Nanobody design against a lupin knottin

A tyrosine, set beside a proline on a strand, is the most distinctive residue of this site on a Lupinus knottin of the scorpion toxin family. The binder is a nanobody of 126 residues.

Target sequence: MAEAFVKKMTLFIVVTLLVWKIQPAECNALNYPLSPCSQPDCMDNCKRILRELYIIGFCANISSCICIYI

Starting nanobody: QVQLQESGGGLVQAGGSLRLSCAASGSLFSNSFSGWYRQAPGKEREFVAGINSSGNTNYADSVKGRFTISRDNAKNTVYLQMNSLKPEDTAVYYCAVGQYDPDSRLFYNEGAYQYWGQGTQVTVSS

Backbone model:
Amino acid sequence: MAEAFVKKMTLFIVVTLLVWKIQPAECNALNYPLSPCSQPDCMDNCKRILRELYIIGFCANISSCICIYI
Amino acid sequence: QVQLQESGGGLVQAGGSLRLSCAASGSLFSNSFSGWYRQAPGKEREFVAGINSSGNTNYADSVKGRFTISRDNAKNTVYLQMNSLKPEDTAVYYCAVGQYDPDSRLFYNEGAYQYWGQGTQVTVSS
């Protein structure tokens, strides 16, 4: 009873610590006005603006390009 | 459309001061950022100072403590106060604007700016 409880608590603590260390990558977004917005133009603008920080770019609508970055 | 006009350049002796102005002739969005760049003859254009709509600023190491960037949203104008000028500050100074509100890390990237002025000459004599 007490030994099984301690093992269960130890496993829970280890799993919790592992989950805490596995954090999602922090990402930032910026809204770049681009009218008309096309997928290639949005990606090209995001890459130019963000360079090594660039992750992805996509049109939210005909006049808005969303850039995701580190 | 935004058109930018720099003014306030000229000839000044070393140790002197100049104030550059950059007036926008279109509307600036409240979410905008501005920068000053300079290019000396035979050199690549370099970042001098940047400011965003929140008032966050950044400066090139070579001008820290001597130059101050500021903005007046009511006049749609960005300023560069240049004190303690040195001959190595001699260059054409360019104003640049982007109509979005970027992370301050982007101030150093020329590609982040959408609009550029024609430049104003600053000459510092020894």

Numbering runs sequentially along each chain, not by an antibody scheme. All structures and all rises or falls in binding come from computation, and none has been checked by experiment.

The starting nanobody binds through its CDR3 loop in the model. Its Tyr100 rests on target Leu30, Tyr32 and Ile49, Asp103 on Tyr69, and Leu106 on Leu50, while Arg105, Asn109, Gly111 and Gln114 supply hydrogen bonds. Each mutant is made from the current lead, initially this design, and compared with it. Substitutions are always in the binder, and lie in CDR3 unless stated otherwise.

1. What does D103I/L106M/G111E do? Asp103 lies against target Tyr69, Leu106 lies against Leu50, and the backbone of Gly111 hydrogen-bonds to Arg48. Predicted affinity is lower, and the mutant is set aside. The model cannot place it reliably, so its contacts are unknown. Glutamate might seem a natural partner for an arginine, but it could crowd a spot where the backbone approaches closely. Any of the three substitutions may be responsible.

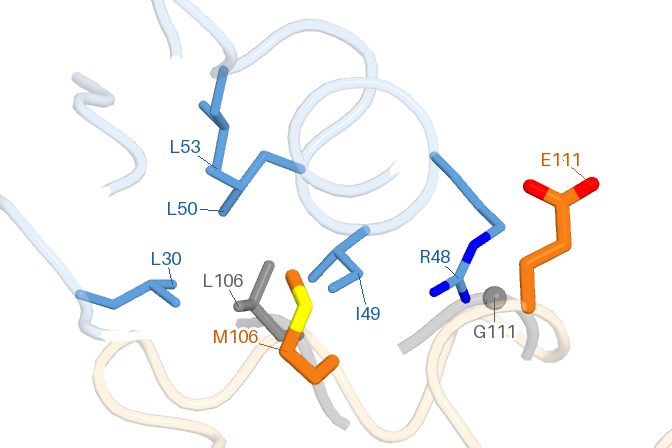
L106M and G111E are shown near target Leu30, Arg48, Ile49, Leu50 and Leu53, with old side chains gray, new ones orange and target residues blue. Throughout, dashed lines are the polar contacts of just the one model drawn; the text goes by what most predictions agree on, which may be fewer bonds.

2. How does D101E fare, lengthening an acidic side chain that has no steady contact with the target? Predicted affinity is essentially unchanged, so the current lead stays. Glu101 just grazes target Leu30, and binder Leu106 gains a contact with Ile49. The extra methylene keeps the charge and apparently reaches too little to matter.

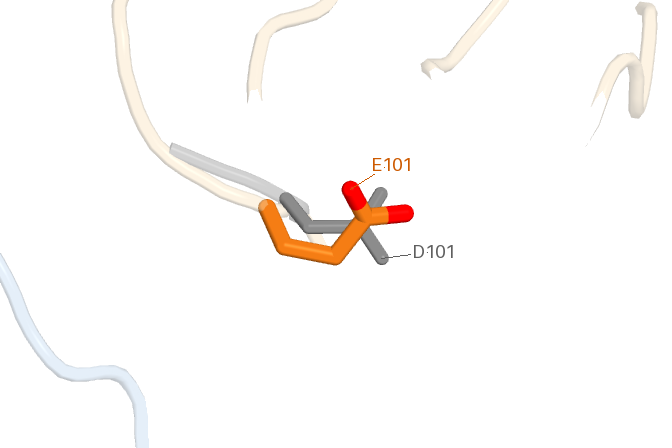
D101E is shown, with no target residue near enough to draw.

3. What happens with N109F? Asn109 hydrogen-bonds to the backbone of target Arg48 and Ile49, at the end of a helix, and leans on Arg51. The substitution is predicted to destabilize the complex and is not kept. No trustworthy binding geometry emerges. Phenylalanine cannot make those side-chain hydrogen bonds, and its rigid ring may fit too poorly to compensate.

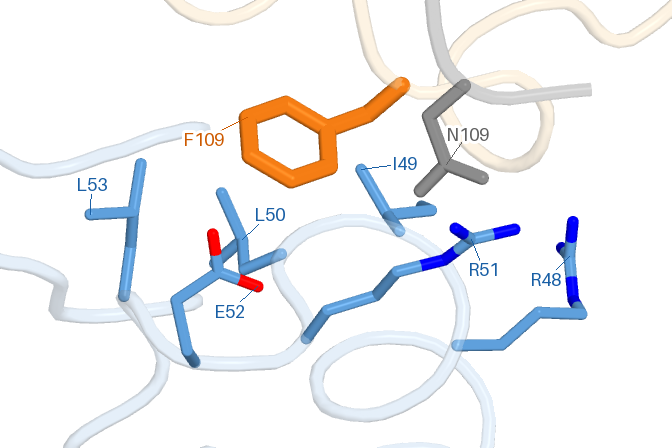
N109F is shown with target Arg48, Ile49, Leu50, Arg51, Glu52 and Leu53.

4. What about N109G/A112V? This removes the same asparagine side chain from the helix end and enlarges Ala112, which lightly brushes target Ile49. The pair has lower predicted affinity and is dropped. Its position on the target is uncertain. Glycine offers no side chain to replace the lost interactions and valine may crowd Ile49, but the two effects cannot be separated.

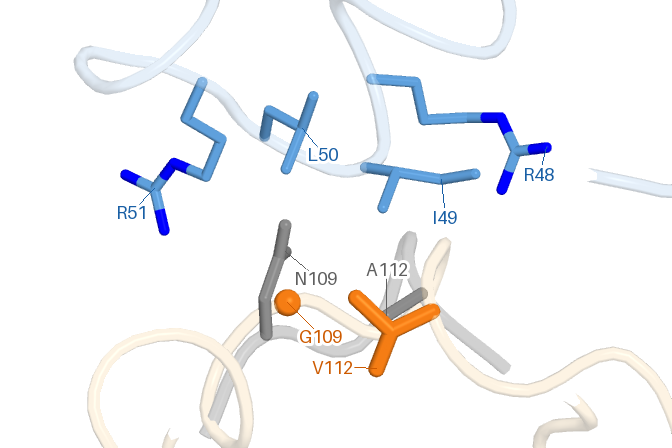
N109G and A112V are shown with target Arg48, Ile49, Leu50 and Arg51.

5. How does the site respond to Y100W? Tyr100 sits against target Leu30 and Tyr32 on the strand and Ile49 on the helix. Predicted affinity is lower with tryptophan, so tyrosine stays. The model finds no convincing arrangement for the mutant. Both residues are aromatic, which suggests that this spot depends on the size and shape of the ring, or perhaps on tyrosine's hydroxyl.

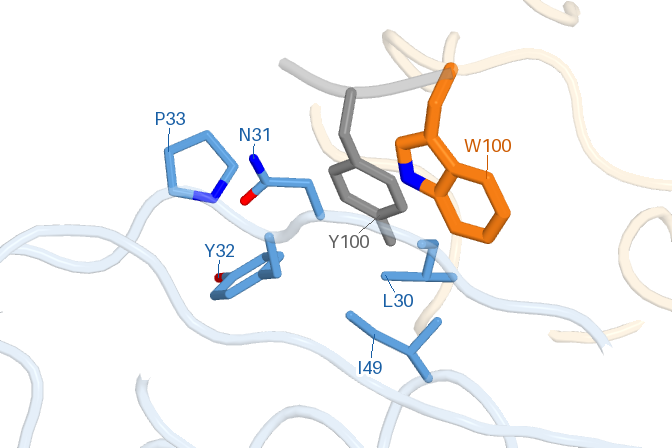
Y100W is shown with target Leu30, Asn31, Tyr32, Pro33 and Ile49.

6. What comes of F29S/D101E? Neither binder Phe29, in CDR1, nor Asp101 touches the target steadily. Together the substitutions are predicted to stabilize the complex, and this mutant becomes the current lead. Ser29 makes no steady contact either, and Glu101 only skims target Leu30. Elsewhere, Asp103 gains a hydrogen bond to target Tyr69, Arg105 meets Leu53, and Leu106 meets Ile49. Since D101E alone was neutral, F29S probably matters, by itself or in combination, perhaps through an indirect effect on how CDR3 sits.

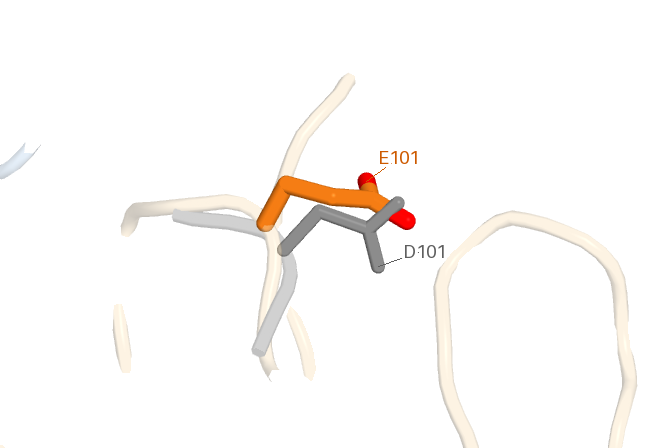
D101E is shown without target residues, as none lies close enough.

7. What is the effect of P102V, replacing a proline that has no steady target contact? Predicted affinity is higher, and Val102 is carried forward. The contacts do not explain the gain: valine finds no steady partner, while Arg105 loses target Leu53 and Leu106 loses Ile49. Removing proline's constraint on the backbone may let the loop settle more comfortably.

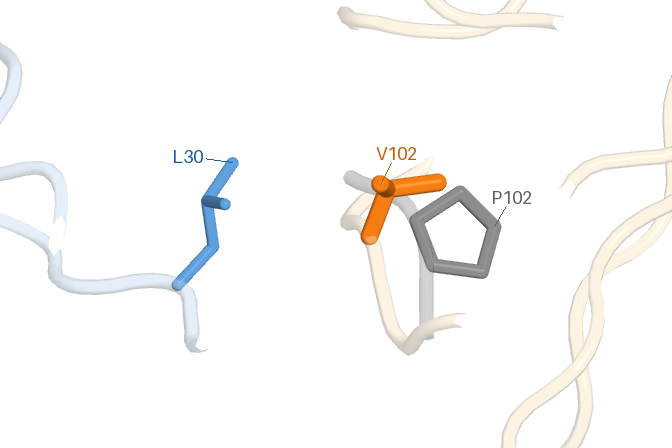
P102V is shown with target Leu30.

8. How does N109L compare? In the current lead, Asn109 hydrogen-bonds to the backbone of target Ile49. Leucine is predicted to stabilize the complex and is kept. It nestles against target Leu50, and Arg105 gains a hydrogen bond to target Asn28. In exchange, Tyr100 leaves Ile49, and the hydrogen bonds from Asp103 to Tyr69 and from Arg105 to the Ile70 backbone disappear. Nonpolar contact can evidently replace hydrogen bonding at position 109. Leucine may fit where the stiffer phenylalanine did not, although that was tried in an earlier design.

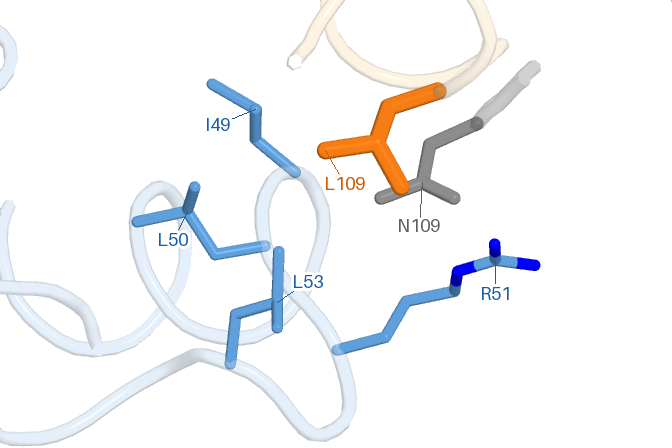
N109L is shown with target Ile49, Leu50, Arg51 and Leu53.

9. What follows from Y100Q/Y108F/Q114R? Tyr100 now rests on target Leu30, Tyr32 and Pro33. Tyr108 grazes Arg51, Glu52 and Leu53, and Gln114 grazes Tyr32 and Pro33. Predicted affinity is much lower, and the mutant is discarded. It has no dependable modelled position. Losing the Tyr100 ring is a plausible cause, since glutamine offers little nonpolar surface, but the other substitutions may contribute.

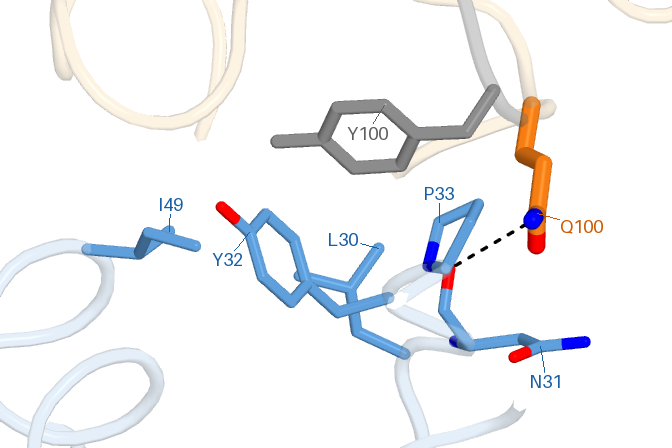
Y100Q is shown with target Leu30, Asn31, Tyr32, Pro33 and Ile49.

10. What does Y108W do on its own? Tyr108 makes only glancing contact with target Arg51, Glu52 and Leu53. The substitution is predicted to destabilize the complex strongly, so the current lead stands. Trp108 has no steady target contact. Asp103 regains its hydrogen bond to target Tyr69, while Arg105 loses the one to Asn28. These small shifts hardly account for so large an effect, though the bulkier ring may disturb the loop.

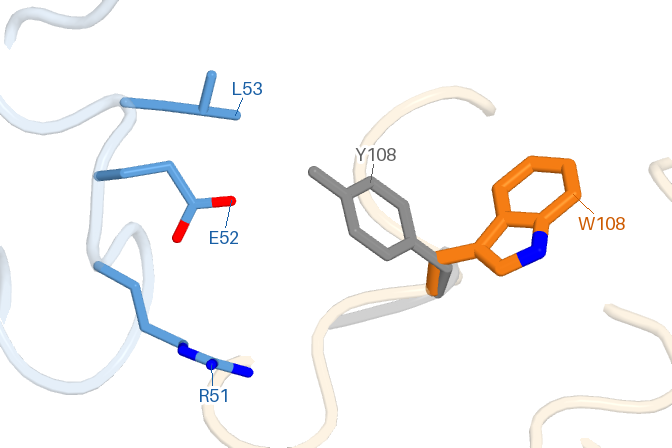
Y108W is shown with target Arg51, Glu52 and Leu53.

11. How does Y100V/V102G/G111P fare? Tyr100 covers target Leu30, Tyr32 and Pro33, Val102 now brushes Leu30, and the Gly111 backbone bonds to Arg48. Predicted affinity falls steeply, and none of these substitutions is kept. The model cannot settle on a complex. Each is a possible cause: valine lacks tyrosine's reach, glycine loosens the loop, and proline restricts the backbone and removes its amide hydrogen.

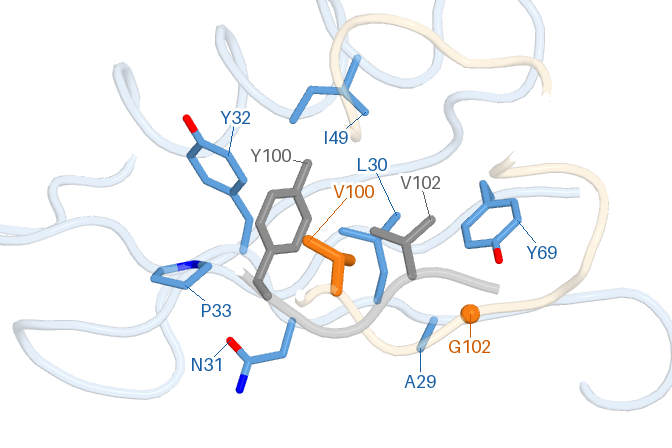
Y100V and V102G are shown with target Ala29, Leu30, Asn31, Tyr32, Pro33, Ile49 and Tyr69.

12. What happens with Y108S/L109R? Tyr108 skims target Arg51, Glu52 and Leu53, and Leu109 sits against Leu50. Predicted affinity is about level, and the current lead is retained. Ser108 has no steady contact. Arg109 hydrogen-bonds to the backbone of target Ile49 and Leu50, lies along Arg51 and Leu53, and forms a salt bridge with Glu52. The bonds from Asp103 to Tyr69 and Arg105 to Ile70 return, while that from Arg105 to Asn28 goes. Repulsion between Arg109 and nearby target Arg51, or the loss of the old side chains, may cancel the gains.

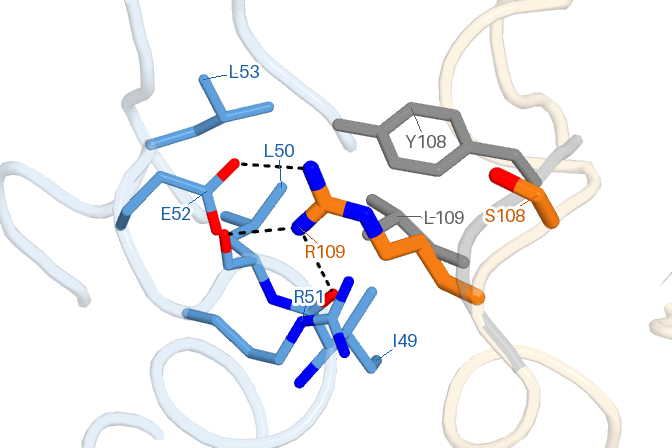
L109R and Y108S are shown with target Ile49, Leu50, Arg51, Glu52 and Leu53.

13. What about E101I, where the glutamate only just reaches target Leu30? The mutant has far lower predicted affinity, so Glu101 stays. No reliable binding geometry is found. A nearby leucine evidently does not make this a good place for isoleucine. With aspartate and glutamate both tolerated, the position may need a polar or acidic group, or may suffer from branching close to the backbone.

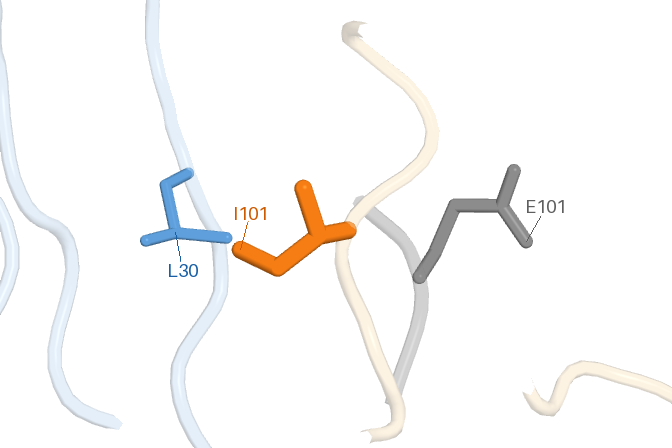
E101I is shown with target Leu30.

14. What is the result of D103P/F107L/E110D? Asp103 lightly touches target Tyr69, while Phe107 and Glu110 have no steady partners. The combination is predicted to stabilize the complex and becomes the current lead. Asp110 forms a salt bridge with target Arg51, Pro103 grazes Leu30 and Tyr69, and Leu107 makes no steady contact. Leu106 shifts from target Leu50 to Leu30, which Tyr100 releases. The shorter acid may line up better with Arg51, and proline may steady the loop, but no substitution can be credited individually.

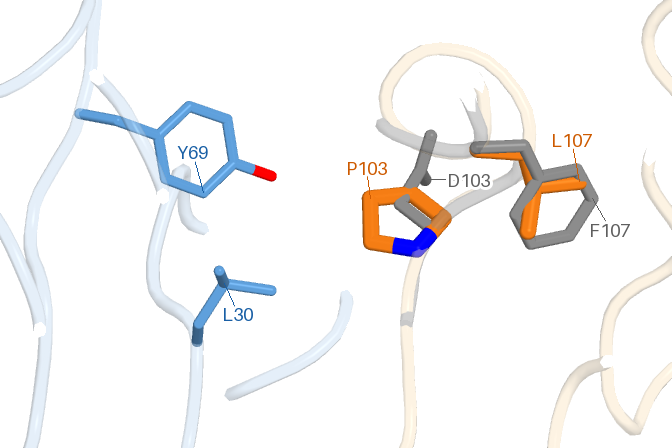
D103P and F107L are shown with target Leu30 and Tyr69.

15. What does S54N do in CDR2, where binder Ser54 has no steady target contact? Predicted affinity scarcely moves, and the substitution is not adopted. Asn54 also stays off the target, so exchanging one small polar residue for another probably has little to act on.

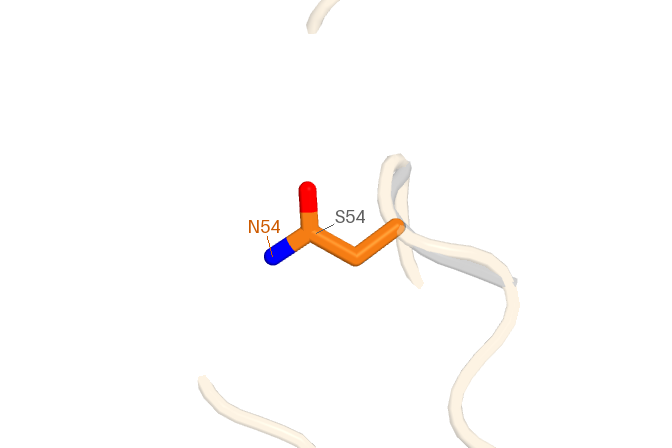
S54N is shown, with the target too distant to draw.

16. How does L28I/N31D/F33A turn out? Binder Leu28, Asn31 and Phe33 all lie in CDR1, without steady target contacts. The trio is predicted to destabilize the complex and is set aside. None of the new residues engages the target, although Tyr100 regains target Leu30 and Leu106 regains Leu50. The contacts do not explain the loss, which may arise from altered loop shape or the added charge.

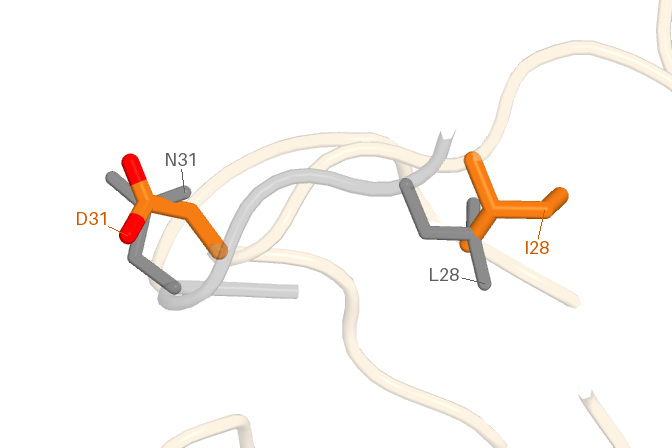
L28I and N31D are shown, with no target residue within drawing range.

17. What comes of F33A/S54N, pairing CDR1 and CDR2 positions that both lack steady target contacts? Predicted affinity is about the same, and the current lead stays. Neither new residue engages the target, and again Tyr100 picks up target Leu30 and Leu106 picks up Leu50. Since S54N alone was neutral, F33A appears tolerated. That points to L28I, N31D or their combination with F33A as the source of the previous mutant's loss.

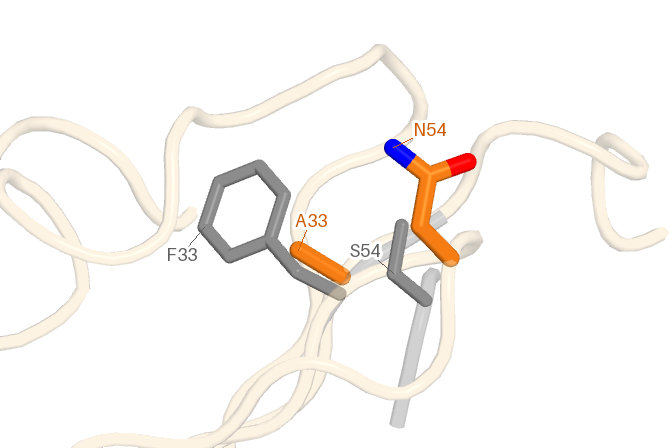
F33A and S54N are shown, with no target residue close enough to include.

The best design overall is mutant 14, which carries F29S/D101E/P102V/D103P/F107L/N109L/E110D. Its predicted affinity is far higher than that of the starting nanobody, and its interface is modelled with confidence.

Final nanobody: QVQLQESGGGLVQAGGSLRLSCAASGSLSSNSFSGWYRQAPGKEREFVAGINSSGNTNYADSVKGRFTISRDNAKNTVYLQMNSLKPEDTAVYYCAVGQYEVPSRLLYLDGAYQYWGQGTQVTVSS

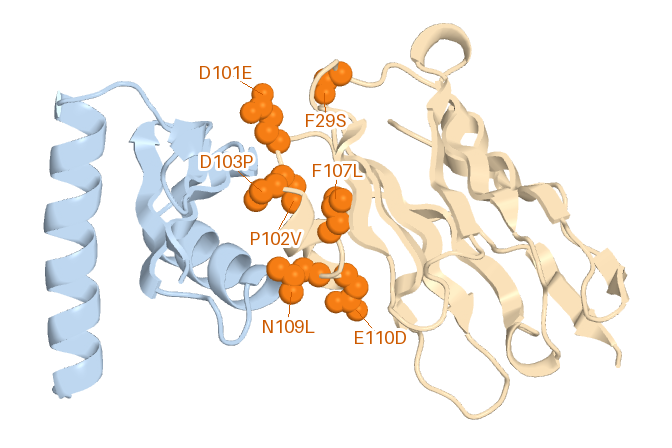
The whole final complex is shown with the target pale blue, the binder pale orange and side chains that differ from the start as orange spheres.

The predictions favor a CDR3 that spans the target's strands and the end of its helix. On the strand side, they favor tyrosine at binder position 100 against target Tyr32 and Pro33, and leucine at 106 against Leu30 and Tyr69. Arginine at 105 lies on target Tyr69 and hydrogen-bonds to it and to Asn28. On the helix side, they favor leucine at 109 against target Leu50, aspartate at 110 opposite Arg51, and glycine at 111, whose backbone bonds to Arg48. Arginine at 109 is a comparable alternative when paired with serine at 108.

Behind these contacts, the predictions favor an acidic residue at binder position 101, valine over proline at 102, and probably serine at 29. They argue against tryptophan at 100 or 108, isoleucine at 101 and phenylalanine at 109. Every mutant that replaces Tyr100 or Gly111 has lower predicted affinity, although Gly111 is only ever changed alongside other residues. Added bulk or extra contacts do not by themselves raise predicted affinity, and positions that hardly touch the target can still move it either way.